# Reshaping an antibody interface against a DUF4406 protein

Target, a DUF4406 domain-containing protein from Coriobacteriia: MRVYVAGPVTGRPRRNLAMFEHAAKQLVQAGHVPVVPHRHVPAQAEWHVAMRRCVALLAECDGVCLLPGWRGSRGAQTEYLLAMRLDMDVRELSRWTG

Starting antibody Fv: VH: EVKLEESGGGLVQPGGSMKLSCAASGFTFSRYFMDWVRQSPEKGLEWVAEIENKANGYAIHYAESVKGRFTVSRDDSKSSVYLQMNSLRAEDTGIYYCSGFLFGYWGQGTLVTVSA VL: QVVLTQSPGIMSASPGEKVTITCSASSSIDAVYWFQQKPGTSPKLWIYSTSNLASGVPARFRGSGSGTSYSLTISRMEAEDAATYYCQQKSDSSTTFGGGTKLEIK

Structure prediction before any mutation:
């Protein structure tokens, strides 16, 4: 499946890239195609600009992988809510790999 | 359209038990995380528990104040979430709401009164 | 866990007045939710993810903030805005609410 990776970025060291890339690696090993926002959105983009790009990426995916901290993340909350409205397959990382 | 309806509240003595139900309609219930939230004049709004969706194995999280005494469960075939409350205390008194869609959907609440 | 402190606890405003309600977090968080509650009714989601108005919320409402400091602003108070407003934050382990701000019309 094409799986959008959602989790905290803003205010995290190096924009939490290590956790996103770890998740991407695990998703590949489980036979999925990860979509990582960092690979598609410039680091300096303003939040609303970045979010519009991320929404476009999410809409092309089959599912969402939720990273630790997603419940408190402004971006991940928005992506979760949209994914629910789109009836997407939304799971925490351990449920995509197990 | 979207409806959440709690039931099962009432008067109960300290140490007693009670089971609340929440019936849902108007959305794909099995994909949503569901929550219980309570409200009292003394504490205001207080989150009680969350139960995750089917895809996440129905994982459950409790507030520390209810851990070990309350059990949340769901039945996706009935579009329902439940709260079993045991060893009830006076401080558990309040209006209990079920909620979903990151608290975008709320029921009307059911009153639980724990009083001797 | 993160403690949310709302200020003021109670306030009054005249029609047309600008209103600001604050929500301070005990440690840095990424977002807050705001809820409106009128007597005898359940809470309603009012503002989600800090700044997004929920469906049906009048454009005179605005949410803003970051880090430990968040606010809900009404540009021009109307009588129907009289209610109690709660802020909320979420984490992996818990969800917490502020103590509420009761907004009254003068």
């Amino acid at each position: 499946m094409r799986v959008y990776v959602a989790g905290p970025v803003t205010g995290r060291p190096r924009r939490n890239l290590a956790m996103f890339e770890h998740a991407a690696k695990q998703l590949v090993q489980a036979g999925h195609v990860p979509v990582v926002p960092h690979r598609h959105v410039p680091a300096q983009a303003e939040w609303h600009v970045a979010m519009r790009r991320c929404v476009a990426l999410l809409a092309e995916c089959d599912g969402v992988c939720l990273l630790p901290g997603w419940r408190g993340s402004r971006g991940a909350q928005t992506e979760y809510l949209l994914a629910m409205r789109l009836d997407m397959d939304v799971r925490e990382l351990s449920r995509w790999t197990g | 359209e979207v409806k959440l309806e709690e039931s099962g509240g009432g008067l109960v003595q300290p140490g007693g038990s009670m089971k609340l139900s929440c019936a849902a309609s108007g959305f794909t219930f099995s994909r949503y995380f569901m929550d219980w939230v309570r409200q009292s004049p003394e504490k205001g709004l207080e989150w009680v528990a969350e139960i995750e969706n089917k895809a996440n194995g129905y994982a459950i999280h409790y507030a520390e104040s209810v851990k070990g005494r309350f059990t949340v469960s769901r039945d996706d075939s009935k579009s329902s979430v439940y709260l079993q409350m045991n060893s009830l205390r006076a401080e558990d008194t309040g209006i209990y709401y079920c909620s979903g869609f990151l608290f975008g959907y709320w029921g009307q609440g059911t009153l639980v009164t724990v009083s001797a | 866990q993160v403690v949310l402190t709302q200020s003021p606890g109670i306030m009054s405003a005249s029609p047309g007045e600008k209103v600001t309600i604050t929500c301070s977090a005990s440690s840095s968080i990424d977002a807050v939710y705001w809820f409106q509650q009128k007597p005898g009714t359940s809470p309603k989601l009012w503002i989600y993810s800090t700044s997004n108005l929920a469906s049906g919320v009048p454009a005179r409402f605005r949410g803003s903030g970051s880090g430990t400091s968040y606010s809900l602003t009404i540009s021009r108070m109307e009588a129907e805005d009289a209610a109690t407003y709660y802020c909320q934050q979420k984490s992996d382990s818990s969800t917490t609410f502020g103590g509420g701000t009761k907004l009254e019309i003068k």

Numbering is sequential along each chain. Binder residues carry VH or VL, and unprefixed residues belong to the target. None of these antibodies was made or assayed; their structures and binding effects are predictions.

The site ran from the loop at G69, along a helical stretch bearing R71, R74, Q77, L81, M84 and R85, to the strand at V90–E92 and nearby R95. VL initially lay mostly against R71, R74 and Q77, while VH reached from W70 and R71 across to the strand.

## The helical face from R71 to R85

The first design combined VL A31Y in CDR-L1 with VL S49Y in CDR-L2, and was predicted to bind far worse than the start. The alanine had rested against R74, while the serine had hydrogen-bonded to R74 and Q77. Tyrosines may have been too bulky here, but no reliable complex emerged to show it.

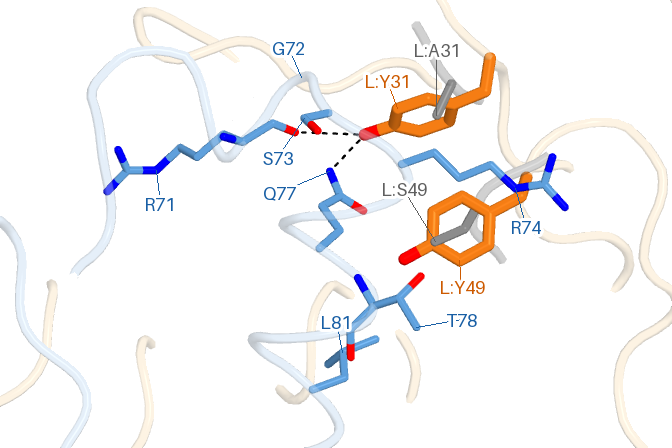
VL S49Y and VL A31Y near R74 and Q77, with old side chains gray, new ones orange and target residues blue. Each close-up shows one of several predicted models, with close polar atoms joined by dashes; a bond that most other predictions lack is treated as absent in the text.

Again from the start, VH F101Y in CDR-H3 and VL K90P in CDR-L3 were together expected to enhance affinity. Tyrosine preserved the ring's packing against L81, M84 and R85 and added a hydrogen bond to the L81 backbone. Proline gave up the lysine's packing on R71 but removed a positive charge beside it. Either edit could have helped, and both were kept.

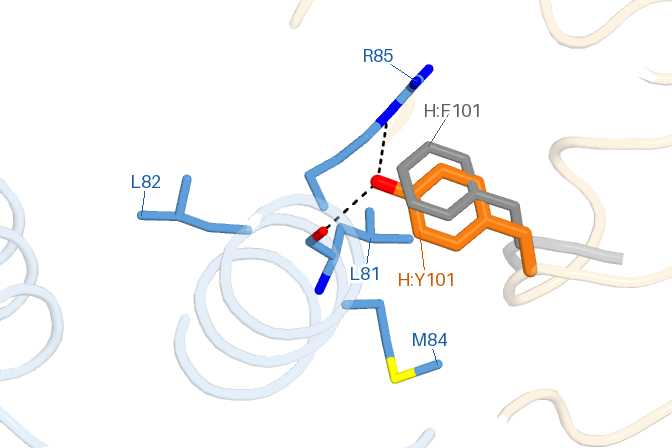
VH F101Y beside L81, M84 and R85.

Adding VH E50Y in CDR-H2 was predicted to be beneficial. A salt bridge to R71 gave way to ring packing. R71 also lost its bridges to VH E52 and VL D92, but paired with VH D35 and met VH L102. An aromatic wall with an acid nearby apparently suited this arginine better than the earlier cluster of acids. This became the best design so far.

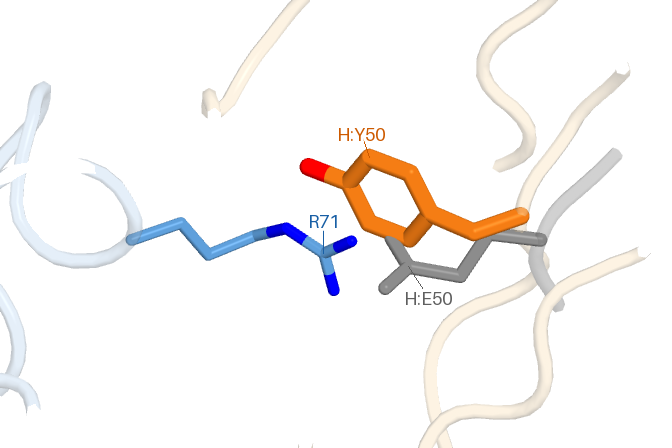
VH E50Y beside R71.

VL D30L, in CDR-L1, was expected to reduce affinity sharply and was dropped. Leucine still touched S73 but lost the aspartate's packing on R74 and its hydrogen bond to that residue's backbone. This spot probably needed a polar acceptor, which leucine lacks.

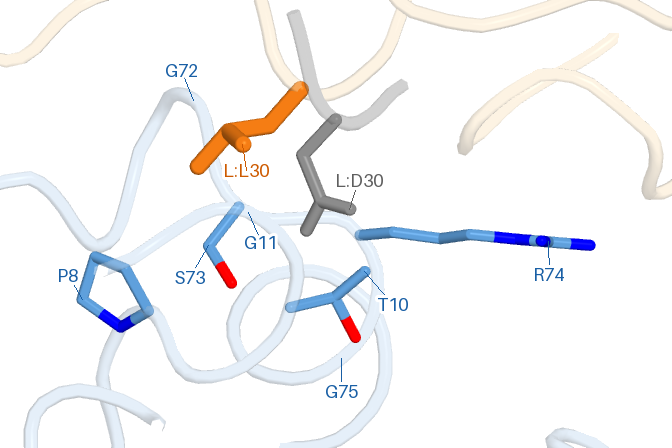
VL D30L near S73 and R74.

With VH Y101N and the CDR-L3 edit VL D92W, the Fv was predicted to bind much more weakly. Asparagine only grazed the helix that tyrosine had covered. Tryptophan stayed against G69 without the aspartate's hydrogen bonds to the backbone of G69, W70 and R71. Either loss could have mattered, and neither edit was kept.

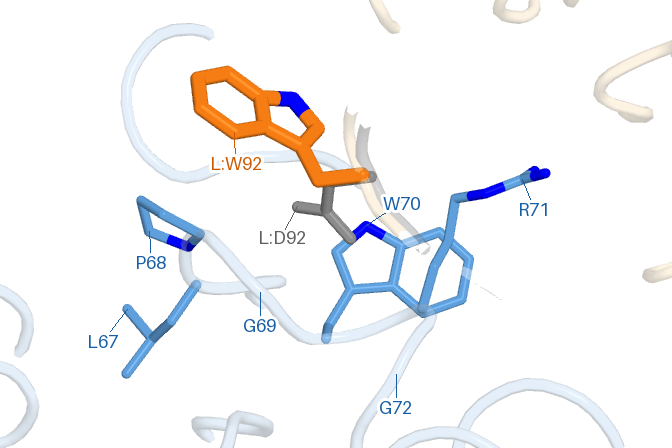
VL D92W beside G69, W70 and R71.

## R71 and the edge around E92 and R95

A design carrying VH Y50E, VH E52K and VH Y101F was expected to be a far weaker binder and was discarded. The lysine turned a like-charge encounter with E92 into a salt bridge, but sat close to positive R71. That arginine regained its bridge to VH E50 and lost the one to VH D35, while phenylalanine gave up hydrogen bonds to L81 and R85.

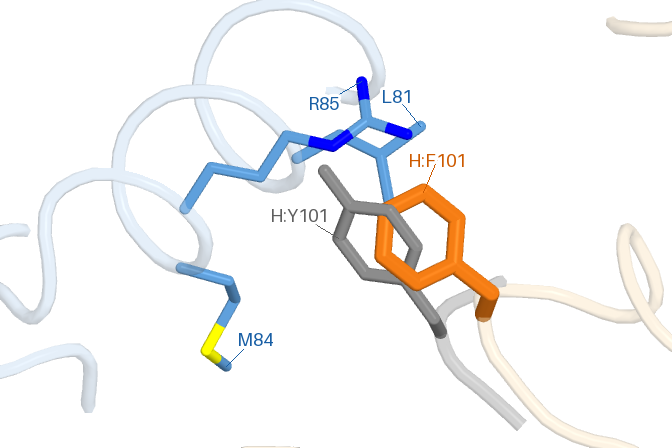
VH Y101F alongside L81, M84 and R85.

Pairing VH D35W in CDR-H1 with VH N56D in CDR-H2 was predicted to be strongly deleterious, so neither was retained. VH D35 had paired with R71, and VH N56 had bonded to the E92 backbone. Removing one acid and placing another near E92 were plausible costs, although the modelled placement was too uncertain to tell.

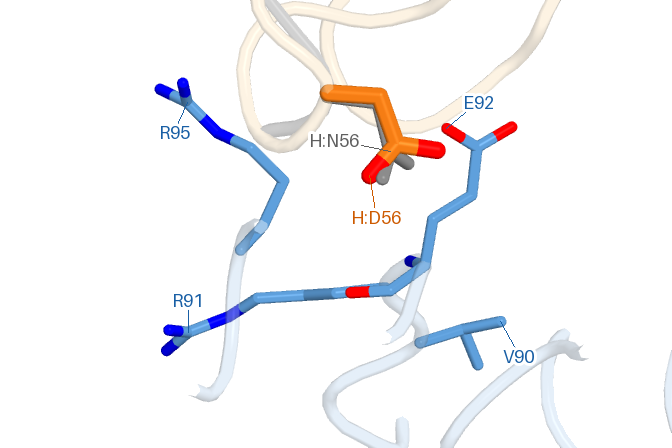
VH N56D near V90, R91, E92 and R95, with the variant laid onto the earlier design's pose.

Next, VH Y32N in CDR-H1, VH G57D in CDR-H2 and VL S51T in CDR-L2 gave a design predicted to bind more tightly. Where glycine had hardly reached R95, aspartate packed against it and formed a salt bridge. Threonine maintained the serine's hydrogen bond to R74. Asparagine largely let go of M84, while neighbouring VH F33 gained contacts with L66 and Y80. The edits' contributions could not be separated, and all three entered the best design so far.

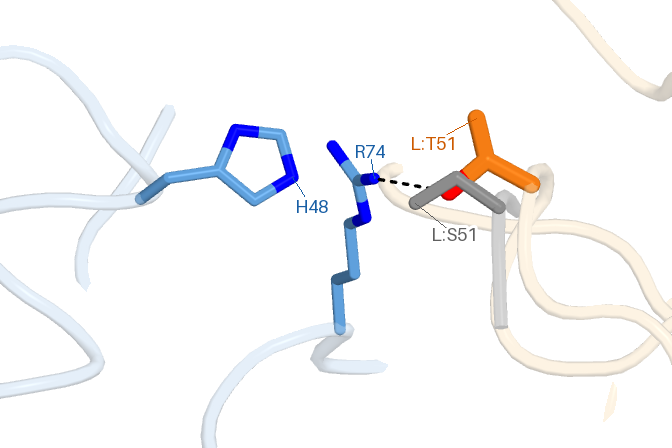
VL S51T near H48 and R74.

## The G69 loop and the surrounding arginines

VL Y33D, VL T50S and VL D92I, one in each light-chain CDR, were expected to reduce affinity greatly and were set aside. Aspartate lost most of the tyrosine's contact with Q77, and serine lost a marginal touch on R74. Isoleucine lay against P68 and G69, exchanging backbone hydrogen bonds for nonpolar contact.

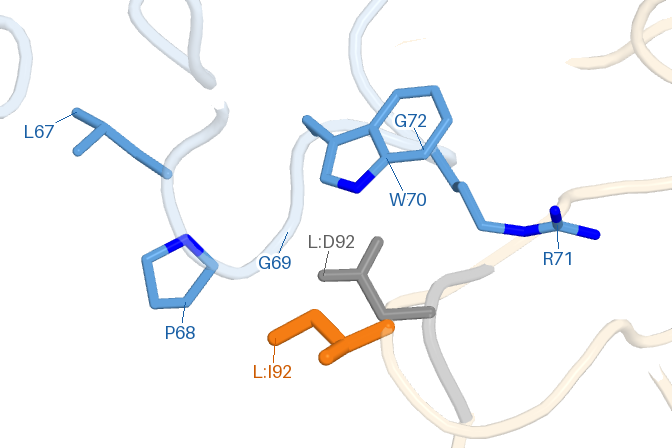
VL D92I next to P68, G69 and R71.

The combination of VH Y50Q and VH D57S was predicted to bind much worse than the best design so far. Glutamine hydrogen-bonded to R71 and serine to R95, but the former packing on both arginines disappeared, as did their salt bridges to VH D35 and VH D57, respectively. The new polar contacts seemed poor compensation, and both edits were dropped.

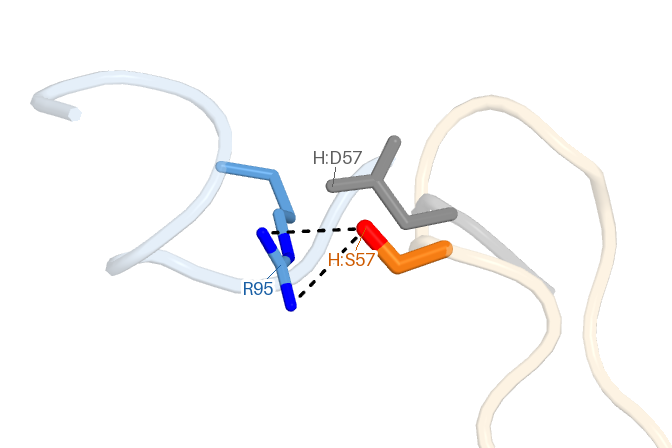
VH D57S beside R95.

Introducing VH E52Y, VH F103E and VL S49T was predicted to be highly deleterious, and none was carried forward. Locally, each looked reasonable: tyrosine replaced the repulsion at E92 with a hydrogen bond, glutamate paired with R85, and threonine packed on Q77 where serine had hydrogen-bonded. However, R71 lost the VH F103 ring and VH Y101 lost its packing on L81 and M84, suggesting that disturbing CDR-H3 outweighed the gains.

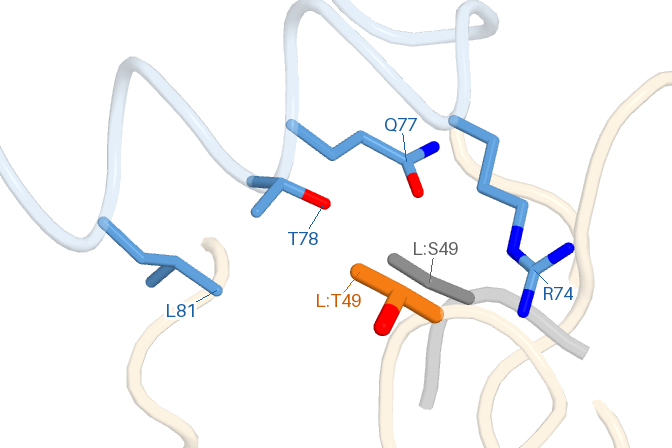
VL S49T near R74, Q77 and L81.

With VL P90T and VL D92Y in CDR-L3, the antibody was expected to be a much weaker binder. Threonine packed on R71 and tyrosine reached R12, but the aspartate's backbone hydrogen bonds vanished, along with the bond from VL S91 to R71. Reaching new surface apparently did not repay these losses, and the best design so far stood.

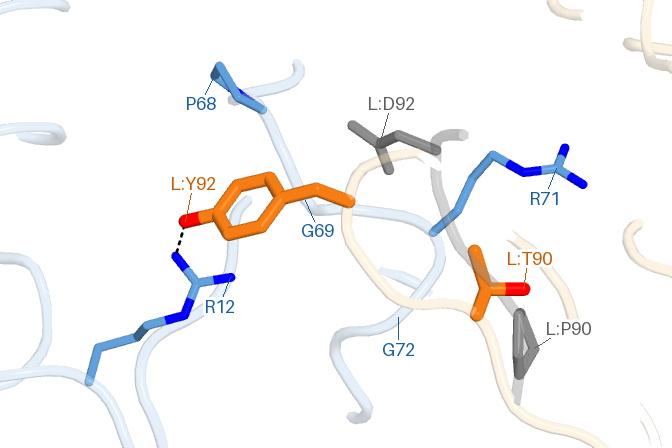
VL D92Y and VL P90T near R12, G69 and R71, with the old binder laid onto the new pose.

## The helix at Y80–R85 and the contacts around R71

VH Y101W together with VL S91Y was predicted to bind far more weakly and was not kept. The original tyrosine had fitted against L81, M84 and R85, and the serine's backbone had bonded to R71. Both replacements were larger, but without a trustworthy model of the complex, crowding remained a guess.

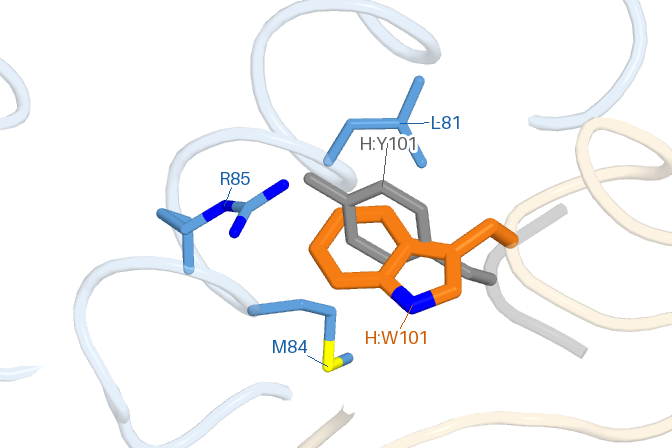
VH Y101W near L81, M84 and R85.

The edits VH Y105F in CDR-H3 and VL D92G were expected to reduce affinity substantially and were discarded. The former lost only a faint contact with R85. Glycine lost the hydrogen bonds to G69–R71 without adding bulk, which suggested that size alone did not explain the earlier results at VL D92.

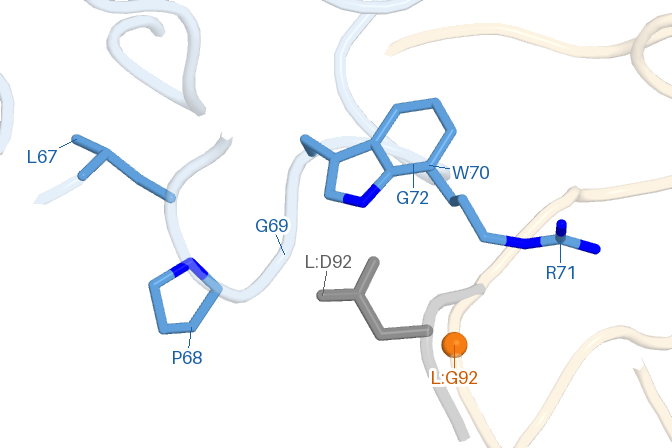
VL D92G beside G69, W70 and R71.

Within CDR-H3, VH Y101Q plus VH F103N yielded a design predicted to bind far worse. Glutamine merely brushed L81 and R85, and asparagine made no lasting contact where phenylalanine had packed on R71. The amides probably could not replace the rings' broad surfaces, and the rings stayed.

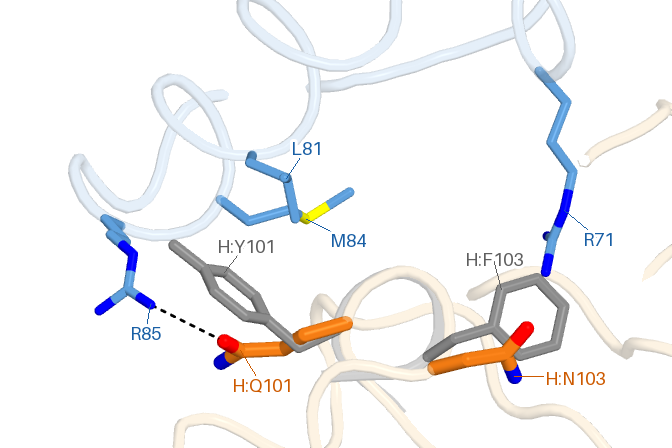
VH Y101Q and VH F103N with R71, L81, M84 and R85.

Combining VH N32V with VH Y50E was predicted to be markedly deleterious, and neither edit was adopted. Valine lost the asparagine's light touch on Y80 and M84, while VH F33 lost its L66 packing and Y80 hydrogen bond. R71 again traded the tyrosine ring for salt bridges, consistent with a preference for aromatic packing there.

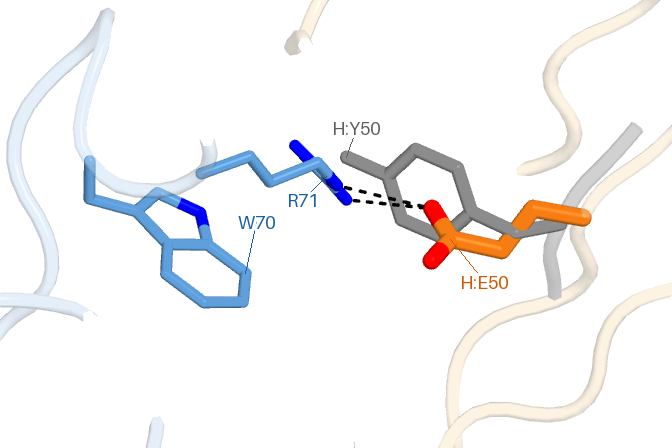
VH Y50E near W70 and R71.

## The whole interface

The best design overall carried VH Y32N, VH E50Y, VH G57D, VH F101Y, VL S51T and VL K90P, and was expected to be a far stronger binder than the start.

Its sequence: VH: EVKLEESGGGLVQPGGSMKLSCAASGFTFSRNFMDWVRQSPEKGLEWVAYIENKANDYAIHYAESVKGRFTVSRDDSKSSVYLQMNSLRAEDTGIYYCSGYLFGYWGQGTLVTVSA VL: QVVLTQSPGIMSASPGEKVTITCSASSSIDAVYWFQQKPGTSPKLWIYSTTNLASGVPARFRGSGSGTSYSLTISRMEAEDAATYYCQQPSDSSTTFGGGTKLEIK

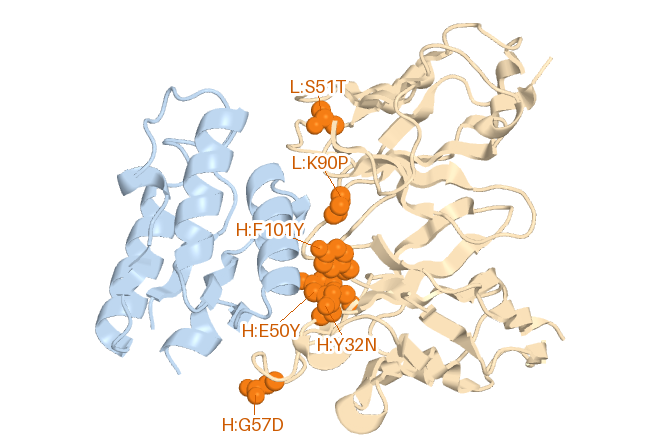
The final complex, with the target pale blue, the binder pale orange and side chains differing from the start as orange spheres.

The predictions favored surrounding R71 with rings at VH Y50 and VH F103 and an acid at VH D35. They also favored small acidic side chains at VL D30 and VL D92 to bond with the target backbone, tyrosine at VH 101 to cover and hydrogen-bond to L81–R85, and VH N56 and VH D57 to engage the strand and R95. Only VH Y50 and VL D30 were supported by single edits; the other preferences were inferred from combinations.

The predictions argued against bulky residues at VL 31 and VL 49, hydrophobic replacements for the backbone-binding aspartates, and smaller polar residues in place of the rings at VH 50, VH 101 and VH 103. Even on this arginine-rich surface, a new salt bridge was no assurance of better predicted binding when it came at the cost of packing.